# Side-chain preferences of an antibody Fv against a cubilin CUB domain

The surface covered by this antibody Fv lies on a CUB domain of human cubilin and spans several β-strands and their adjoining loops. It is chemically mixed, with histidines, aspartates and small polar residues interspersed among leucines, prolines and a phenylalanine.

Target sequence: CGGHILTSSFDTVSSPRFPANYPNNQNCSWIIQAQPPLNHITLSFTHFELERSTTCARDFVEILDGGHEDAPLRGRYCGTDMPHPITSFSSALTLRFVSDSSISAGGFHTTVTAS

Starting Fv: VH: QVQLQQSGADLVRPGASVKLSCTASGFTFTNDDIHWVKQRPEQGLEWIGRIFPLYGLTKYAPKFQDKATLTADTSSNTAYLQLSSLTSEDTAVYYCGRIGGKGSWGQGTTLTVSS VL: DIVMTQSQKLMSTSVGDRVSITCKASQIVNDLLAWYQQKPGQSPKPLIYLASYRLTGVPDRFTGSGSGTDFTLTINNVQSDDLADYFCLQVHGSPPTFGAGTKLELK

Backbone model:
Amino acid sequence: CGGHILTSSFDTVSSPRFPANYPNNQNCSWIIQAQPPLNHITLSFTHFELERSTTCARDFVEILDGGHEDAPLRGRYCGTDMPHPITSFSSALTLRFVSDSSISAGGFHTTVTAS
Amino acid sequence: QVQLQQSGADLVRPGASVKLSCTASGFTFTNDDIHWVKQRPEQGLEWIGRIFPLYGLTKYAPKFQDKATLTADTSSNTAYLQLSSLTSEDTAVYYCGRIGGKGSWGQGTTLTVSS
Amino acid sequence: DIVMTQSQKLMSTSVGDRVSITCKASQIVNDLLAWYQQKPGQSPKPLIYLASYRLTGVPDRFTGSGSGTDFTLTINNVQSDDLADYFCLQVHGSPPTFGAGTKLELK
Repeated sequence: CGGHILTSSFDTVSSPRFPANYPNNQNCSWIIQAQPPLNHITLSFTHFELERSTTCARDFVEILDGGHEDAPLRGRYCGTDMPHPITSFSSALTLRFVSDSSISAGGFHTTVTAS
Repeated sequence: QVQLQQSGADLVRPGASVKLSCTASGFTFTNDDIHWVKQRPEQGLEWIGRIFPLYGLTKYAPKFQDKATLTADTSSNTAYLQLSSLTSEDTAVYYCGRIGGKGSWGQGTTLTVSS
Repeated sequence: DIVMTQSQKLMSTSVGDRVSITCKASQIVNDLLAWYQQKPGQSPKPLIYLASYRLTGVPDRFTGSGSGTDFTLTINNVQSDDLADYFCLQVHGSPPTFGAGTKLELK
């Protein structure tokens, strides 16, 4: 799971096995790059259901603004509260999906648009 | 540590070309945009362009489209700015940088174009 | 090109004061705006991105606000170390463009 996505208009990213429940012990990273002449990536979630935990310490989706691991954090999400649309400041976003050894849920699905 | 180290000051004649370098350390060079910015005394900062090294994707500001060429060598973690047909208006400090994170900008390279 | 106007070229202040530096875009840039600090002889250092998000290591006395076209960088409890030029940058339009800067000095 994970990889590089070069987006010229529209793509999608989803949790493994979506629409089935995601597997345990996942650590997926997608680096999503806008293809020139486009400048920004917007994620718009259509489904979001992860195991809830107090600080999203167990299962989570994490969004970074940029393609590297220490890129600025835009947000970290779990539970069923769907993230609002997120537009990158840079030309790329990183979407990380992590699940622990127990309790999975319906996962996530997001559209990816370049602008 | 994320750092961008730029080549040293240069003095060149009008009409020549020059190639400025920017070497990255402490991050995955291929997964991040490297931006180039020109700063002239009393005239402020101007964006020249950017390169995404993994795919060699470039974008230029229109006024630099025929002046600047951006390249990258992923094996040496180095990005390059080539300036052609130099004039006195190209006399400036040139920065390489990335958006966000520590060590976002190099120390600058002073270019002087003088006959 | 989107013109970024910083109407205050020079601001004089005292240690402990509160200072507000403004930046106005000629077109809507949403929240795709950053603030940079540049000290003499140094490269620009990012302070704020997405109009209001402080970068790691930036003191919490620096706050960014605004959206759309009107943006403000506020420095509370100004320190002598805050003497610098301050620039805004928009990345919504192409090309990205900078404001001309505001120099902050102590009285």

The structures and binding effects described here are computed predictions, not measurements. Antibody residues are labelled HC (heavy chain) or LC (light chain), and unlabelled residues belong to cubilin. Numbering runs sequentially along each chain rather than following an antibody scheme. Each mutant is made from, and compared with, the best design so far, called the template.

In the starting model, HC Ile99 and LC Leu32, LC Ala34, LC Tyr49, LC Leu50 and LC Val91 gather around cubilin's Phe89. CDR-H2 lies across His4, Leu6, Gln33 and Pro36, while HC Asp32 and HC Arg98 engage the loop bearing His68 and Asp70.

## 1. HC L54H

With HC L54H in CDR-H2, the Fv is expected to be a stronger binder. Leucine and histidine both rest against His4 on a target strand, but nearby HC Asn31 now meets Gly67 and HC Tyr55 reaches Gln33. A flat, polar imidazole may suit a histidine partner better than an aliphatic side chain does. This mutant becomes the template.

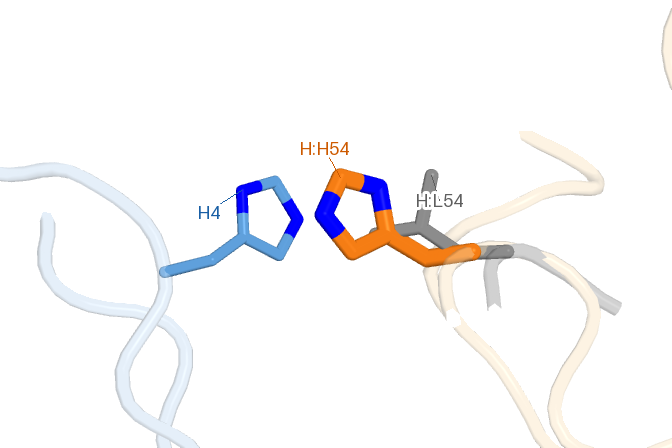
HC L54H beside His4, with the old side chain in gray, the new one in orange and the target residue in blue. Only one of the repeated predictions is pictured each time, with dashes for its possible hydrogen bonds; the discussion ignores those that don't recur across predictions.

## 2. HC D32N and HC F52S

Combining HC D32N in CDR-H1 with HC F52S in CDR-H2 is predicted to be damaging. HC Asn32 preserves the aspartate's hydrogen bond and packing with His68, whereas HC Ser52 only grazes Gln33, against which the phenylalanine lay. HC Asn31 exchanges His4 and Ile31 for Gly67 and His68, and HC Lys59 loses its hydrogen bond to the Pro37 backbone. Lost bulk at HC position 52 is a plausible cause, although neither substitution is isolated. The pair is not retained.

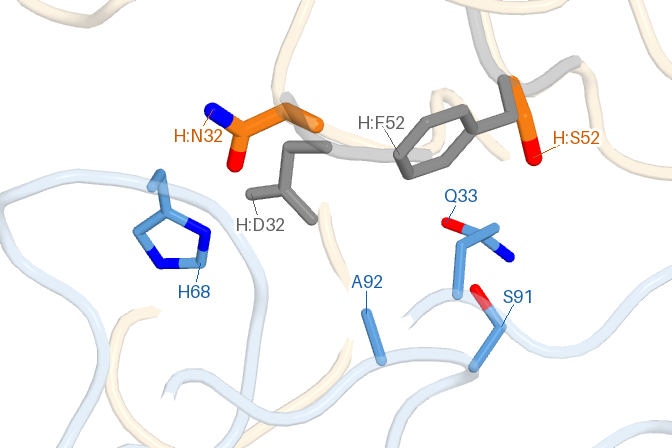
HC D32N and HC F52S with target Gln33, His68, Ser91 and Ala92.

## 3. LC L32T and LC H92N

The mutant carrying LC L32T in CDR-L1 and LC H92N in CDR-L3 scores below the template and is set aside. LC Leu32 spans His40 and Phe89, but the shorter threonine retains only Phe89, and LC Val91 also stops packing against His40. LC position 92 remains at the fringe of Asn39 and His40 with either residue. Thinner nonpolar cover over His40 may account for the pair's result.

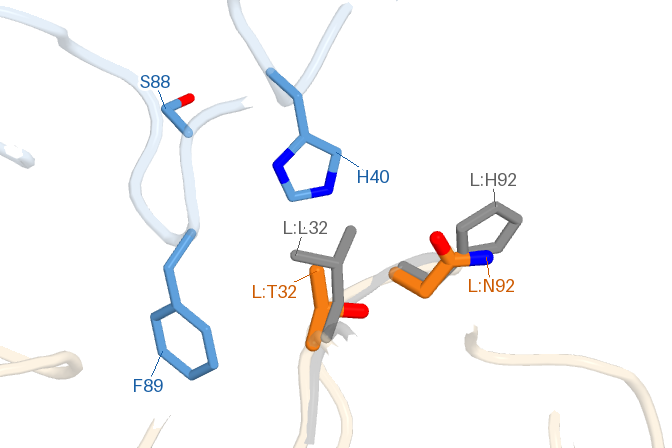
LC L32T and LC H92N with target His40, Ser88 and Phe89.

## 4. LC L33I

LC L33I in CDR-L1 is predicted to be tolerated, with no clear gain. Both isomers make only marginal contact with Phe89, so moving the side-chain branch probably changes little that cubilin encounters. The template keeps leucine.

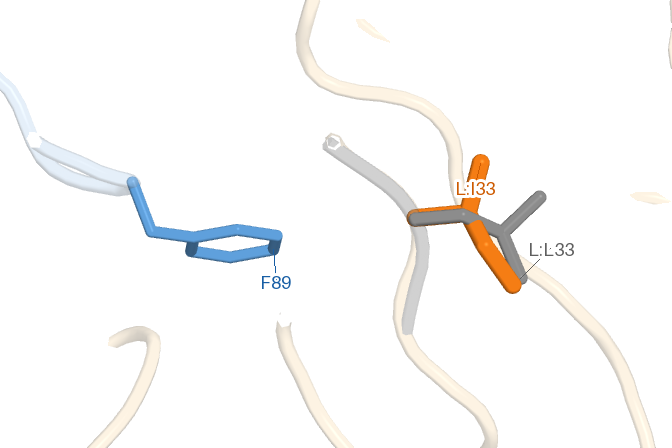
LC L33I near target Phe89.

## 5. HC Y55T

The CDR-H2 substitution HC Y55T is expected to hurt binding. Tyrosine lies against both Leu6 and Gln33, while threonine loses the former and scarcely reaches the latter. The aromatic ring appears to bridge these strand residues in a way that a short, branched side chain cannot, and tyrosine stays.

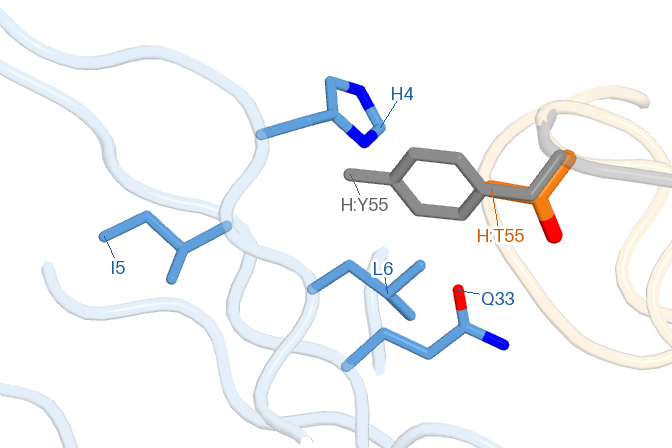
HC Y55T with target His4, Ile5, Leu6 and Gln33.

## 6. HC P53A and LC P96D

Together, HC P53A in CDR-H2 and LC P96D in CDR-L3 come out ahead in the prediction. Neither position touches cubilin consistently before or after, and elsewhere HC Arg98 ceases to pack against His68, so the contacts do not explain the gain. Replacing proline relaxes a backbone constraint and might let either loop settle differently. Both substitutions enter the template, their separate contributions unknown.

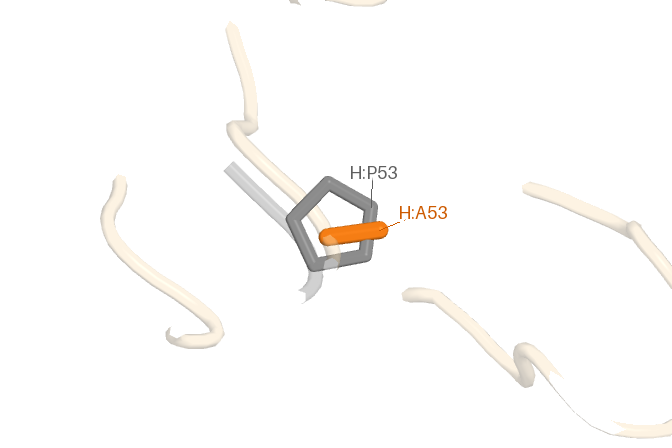
HC P53A, with no target residue close enough to be drawn.

## 7. LC L33I

On the updated template, LC L33I scores about level. Isoleucine, like leucine, merely brushes Phe89, and the proline replacements do not seem to have made this position more sensitive. The substitution is not adopted.

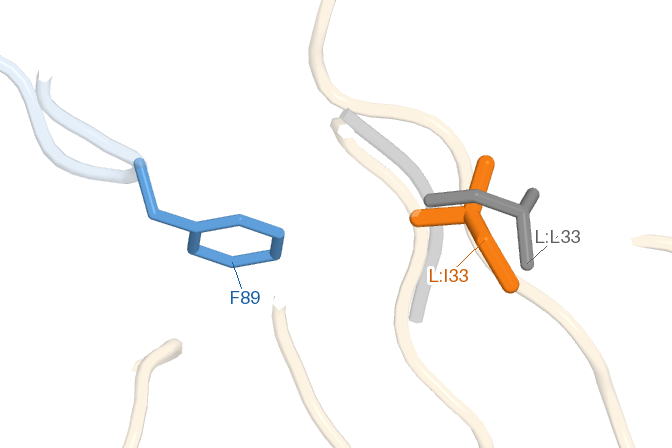
The LC L33I side chains alongside target Phe89.

## 8. HC I99N and HC G101K

Introducing HC I99N and HC G101K into CDR-H3 yields what is expected to be a weaker binder. Where isoleucine packs against Phe89, asparagine makes only glancing contact with that ring and Ser90. HC Lys101 reaches Asp70, but HC Lys102 loses its packing there, so one lysine in effect replaces another. The mutant seems to surrender a hydrophobic contact for little return, and the template stands.

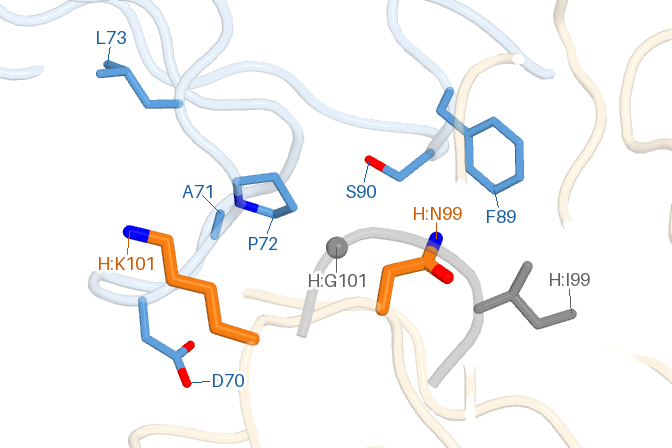
HC I99N and HC G101K with target residues including Asp70, Pro72, Phe89 and Ser90.

## 9. HC H54L

The reversion HC H54L comes out behind in the prediction. Either side chain sits against His4, though with leucine HC Lys59 loses a hydrogen bond to Asn39. The local packing does little to distinguish the two residues, but the result agrees with mutant 1: histidine is preferred in both backgrounds, and it is kept.

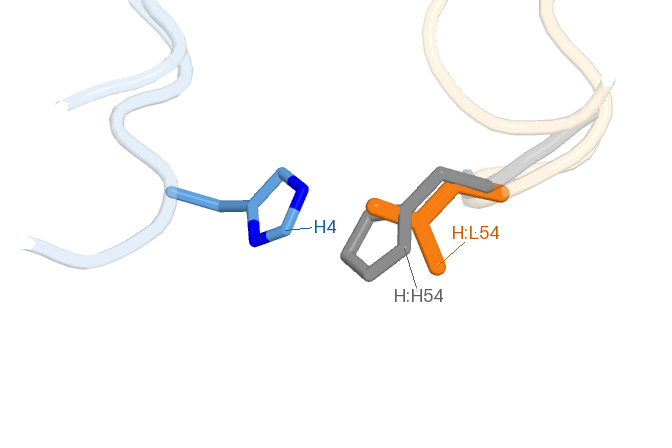
HC H54L next to target His4.

## 10. LC A34F and LC S94N

Pairing LC A34F in CDR-L1 with LC S94N in CDR-L3 is expected to hurt. LC Ala34 only skims Phe89 in this template, and phenylalanine makes fuller contact, while LC Asn94 loses the serine's faint contact with Asn39. HC Arg98 regains packing with His68, but LC Val91 no longer packs against His40, and the hydrogen bond from HC Arg50 to Asn39 disappears. The added ring may crowd the residues around Phe89, although the asparagine could also be responsible. Neither is carried forward.

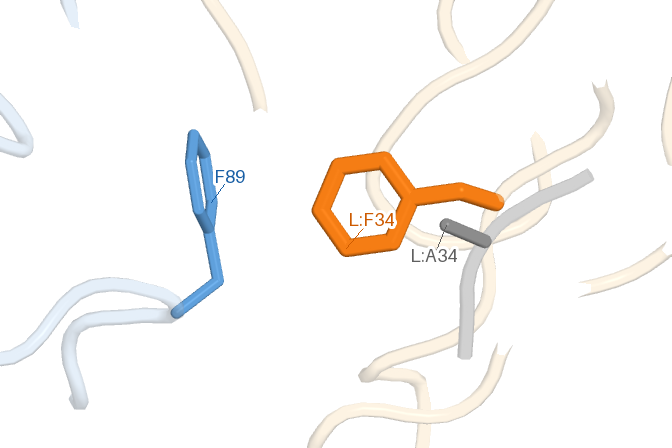
LC A34F beside target Phe89.

## 11. HC F52L

On its own, HC F52L scores below the template and is not adopted. Leucine maintains the phenylalanine's packing against Gln33, but a backbone hydrogen bond between HC Asn31 and Gly67 is lost. The larger ring may help to position neighbouring CDR-H1, which would also fit the rearranged HC Asn31 contacts in mutant 2.

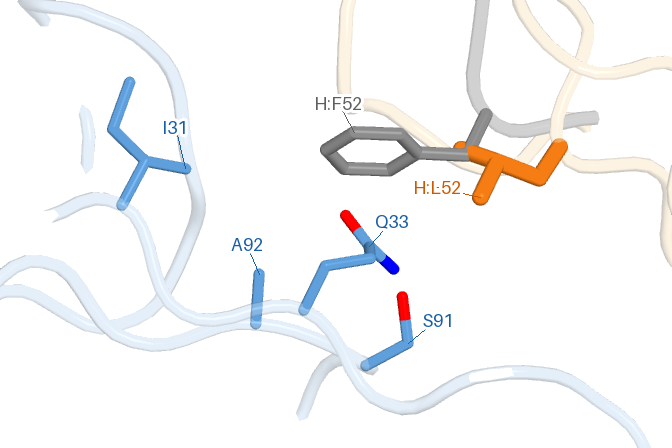
HC F52L with target Ile31, Gln33, Ser91 and Ala92.

## 12. HC F52L, HC G100H and LC G93S

The combination of HC F52L, HC G100H and LC G93S is predicted to be advantageous. In CDR-H3, HC Gly100 hardly reaches Phe89, whereas histidine fits against Asp65, Pro72 and Phe89 and hydrogen-bonds to both the side chain and backbone of Asp65. Imidazole suits such a site, offering a flat face to nonpolar rings and nitrogens to polar partners.

HC Leu52 still meets Gln33, and LC Ser93 in CDR-L3 lightly touches Asn39, where glycine had no lasting contact. HC His54 gains a hydrogen bond to His4, while HC Asn31 loses its bonds to His4 and Gly67 and its packing with Ile31. Since HC F52L alone is unfavourable and LC Ser93 adds little contact, HC His100 is the likeliest source of the gain, though no mutant isolates it. All three substitutions pass into the template.

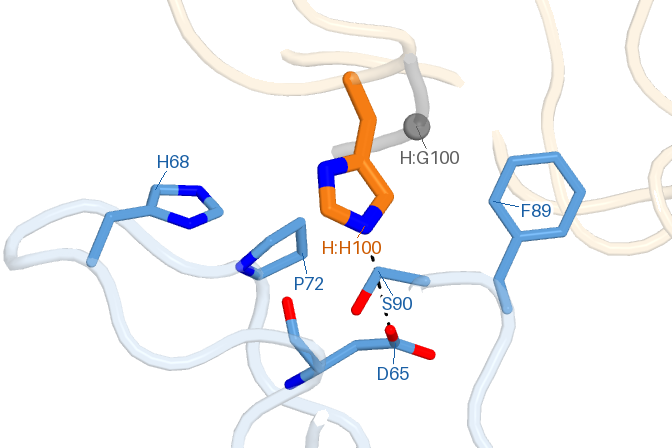
HC G100H with target Asp65, His68, Pro72, Phe89 and Ser90.

## 13. LC L33I

In this background, LC L33I leaves predicted binding essentially unchanged. Its contact with Phe89 is as slight as that of leucine, even with HC His100 now lying against the same ring. Leucine remains in place.

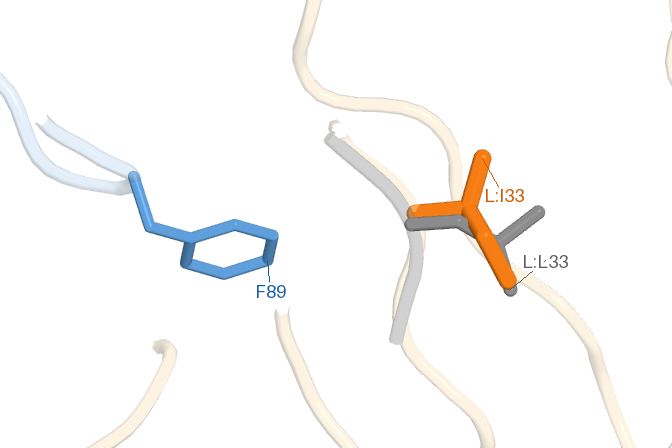
LC L33I shown with target Phe89.

## 14. HC I99N and HC G101V

The CDR-H3 mutant with HC I99N and HC G101V scores far below the template and is discarded. HC Asn99 gives up the isoleucine's packing against Phe89 and only grazes Ser90. HC Val101 contacts Phe89, whereas glycine lay at the edge of Asp70. HC Arg50 gains a hydrogen bond to the Leu38 backbone and HC Lys59 meets Pro37, but HC His100 loses its bond to the Asp65 side chain and HC His54 its bond to His4. A hydrophobic residue further along the loop apparently cannot compensate for this rearrangement.

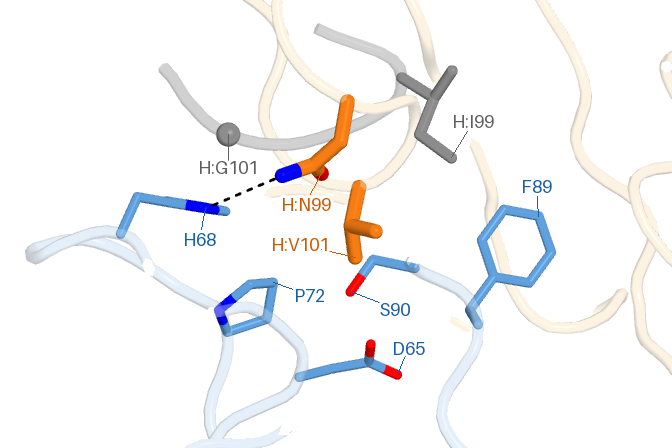
HC I99N and HC G101V, with the old binder laid onto the new pose, near target Asp65, His68, Pro72, Phe89 and Ser90.

## 15. HC I99N and HC K102S

HC I99N with HC K102S, also in CDR-H3, is expected to make a much weaker binder. Asparagine again leaves Phe89, here resting against Ser90 and hydrogen-bonding to His68. HC Ser102 lacks the bond that the lysine's backbone made to Asp70 and only skirts Pro72 and Phe89. HC Asn31, HC Arg50 and HC Arg98 gain contacts with Ile31, Leu38 and His68, respectively, but HC His100 loses its hydrogen bonds to Asp65, as does HC His54 to His4. The template is retained.

Every mutant containing HC I99N fares worse, which implicates it without separating it from its partners. The larger penalties in mutants 14 and 15 may reflect the added disturbance of HC His100.

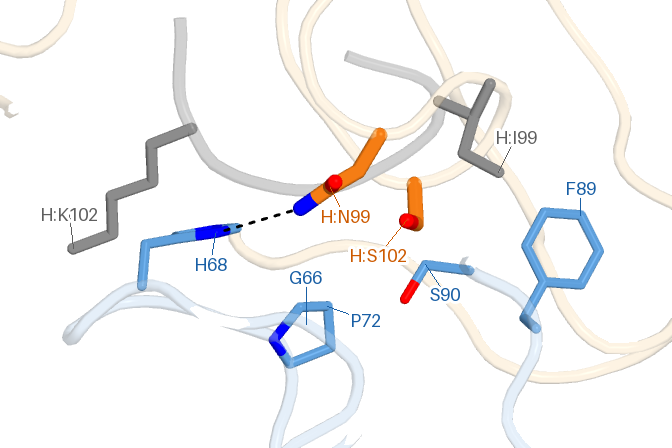
HC I99N and HC K102S, with the old binder laid onto the new pose, near target Gly66, His68, Pro72, Phe89 and Ser90.

## The resulting design

Mutant 12 is the best design overall, carrying HC F52L, HC P53A, HC L54H, HC G100H, LC G93S and LC P96D. It comes out far ahead of the starting Fv in the prediction, and its interface is modelled with moderate confidence.

Final Fv: VH: QVQLQQSGADLVRPGASVKLSCTASGFTFTNDDIHWVKQRPEQGLEWIGRILAHYGLTKYAPKFQDKATLTADTSSNTAYLQLSSLTSEDTAVYYCGRIHGKGSWGQGTTLTVSS VL: DIVMTQSQKLMSTSVGDRVSITCKASQIVNDLLAWYQQKPGQSPKPLIYLASYRLTGVPDRFTGSGSGTDFTLTINNVQSDDLADYFCLQVHSSPDTFGAGTKLELK

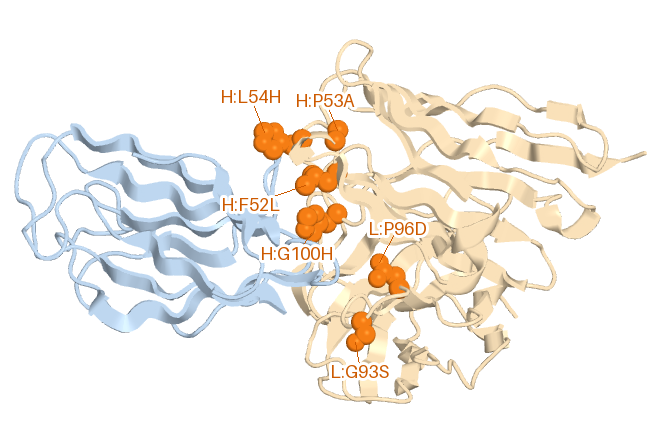
The whole final complex, with cubilin in pale blue, the Fv in pale orange and side chains that differ from the start as orange spheres.

## What this surface asks of a binder

The predictions favour a largely hydrophobic enclosure for Phe89, formed by HC Ile99 with LC Leu32, LC Tyr49, LC Leu50, LC Val91 and the small LC Ala34. At its edge, they appear to favour histidine at HC position 100, which combines ring packing with hydrogen bonding to Asp65. Over the strands, the preferences best supported by single substitutions are histidine at HC position 54, facing His4, and tyrosine at HC position 55, spanning Leu6 and Gln33. Polar contacts complete the modelled interface, including HC Asp32 with His68, HC Asp33 with Ser91, HC Arg50 with Asn39 and a salt bridge from HC Arg98 to Asp70.

The predictions argue against a short side chain at HC position 55, and against a smaller one at HC position 52 without compensating changes. Less directly, the paired substitutions caution against small polar residues at HC position 99 or LC position 32 and against bulk at LC position 34, while LC position 33 accepts leucine or isoleucine alike. New contacts seem most useful when they leave the packing around Phe89 intact.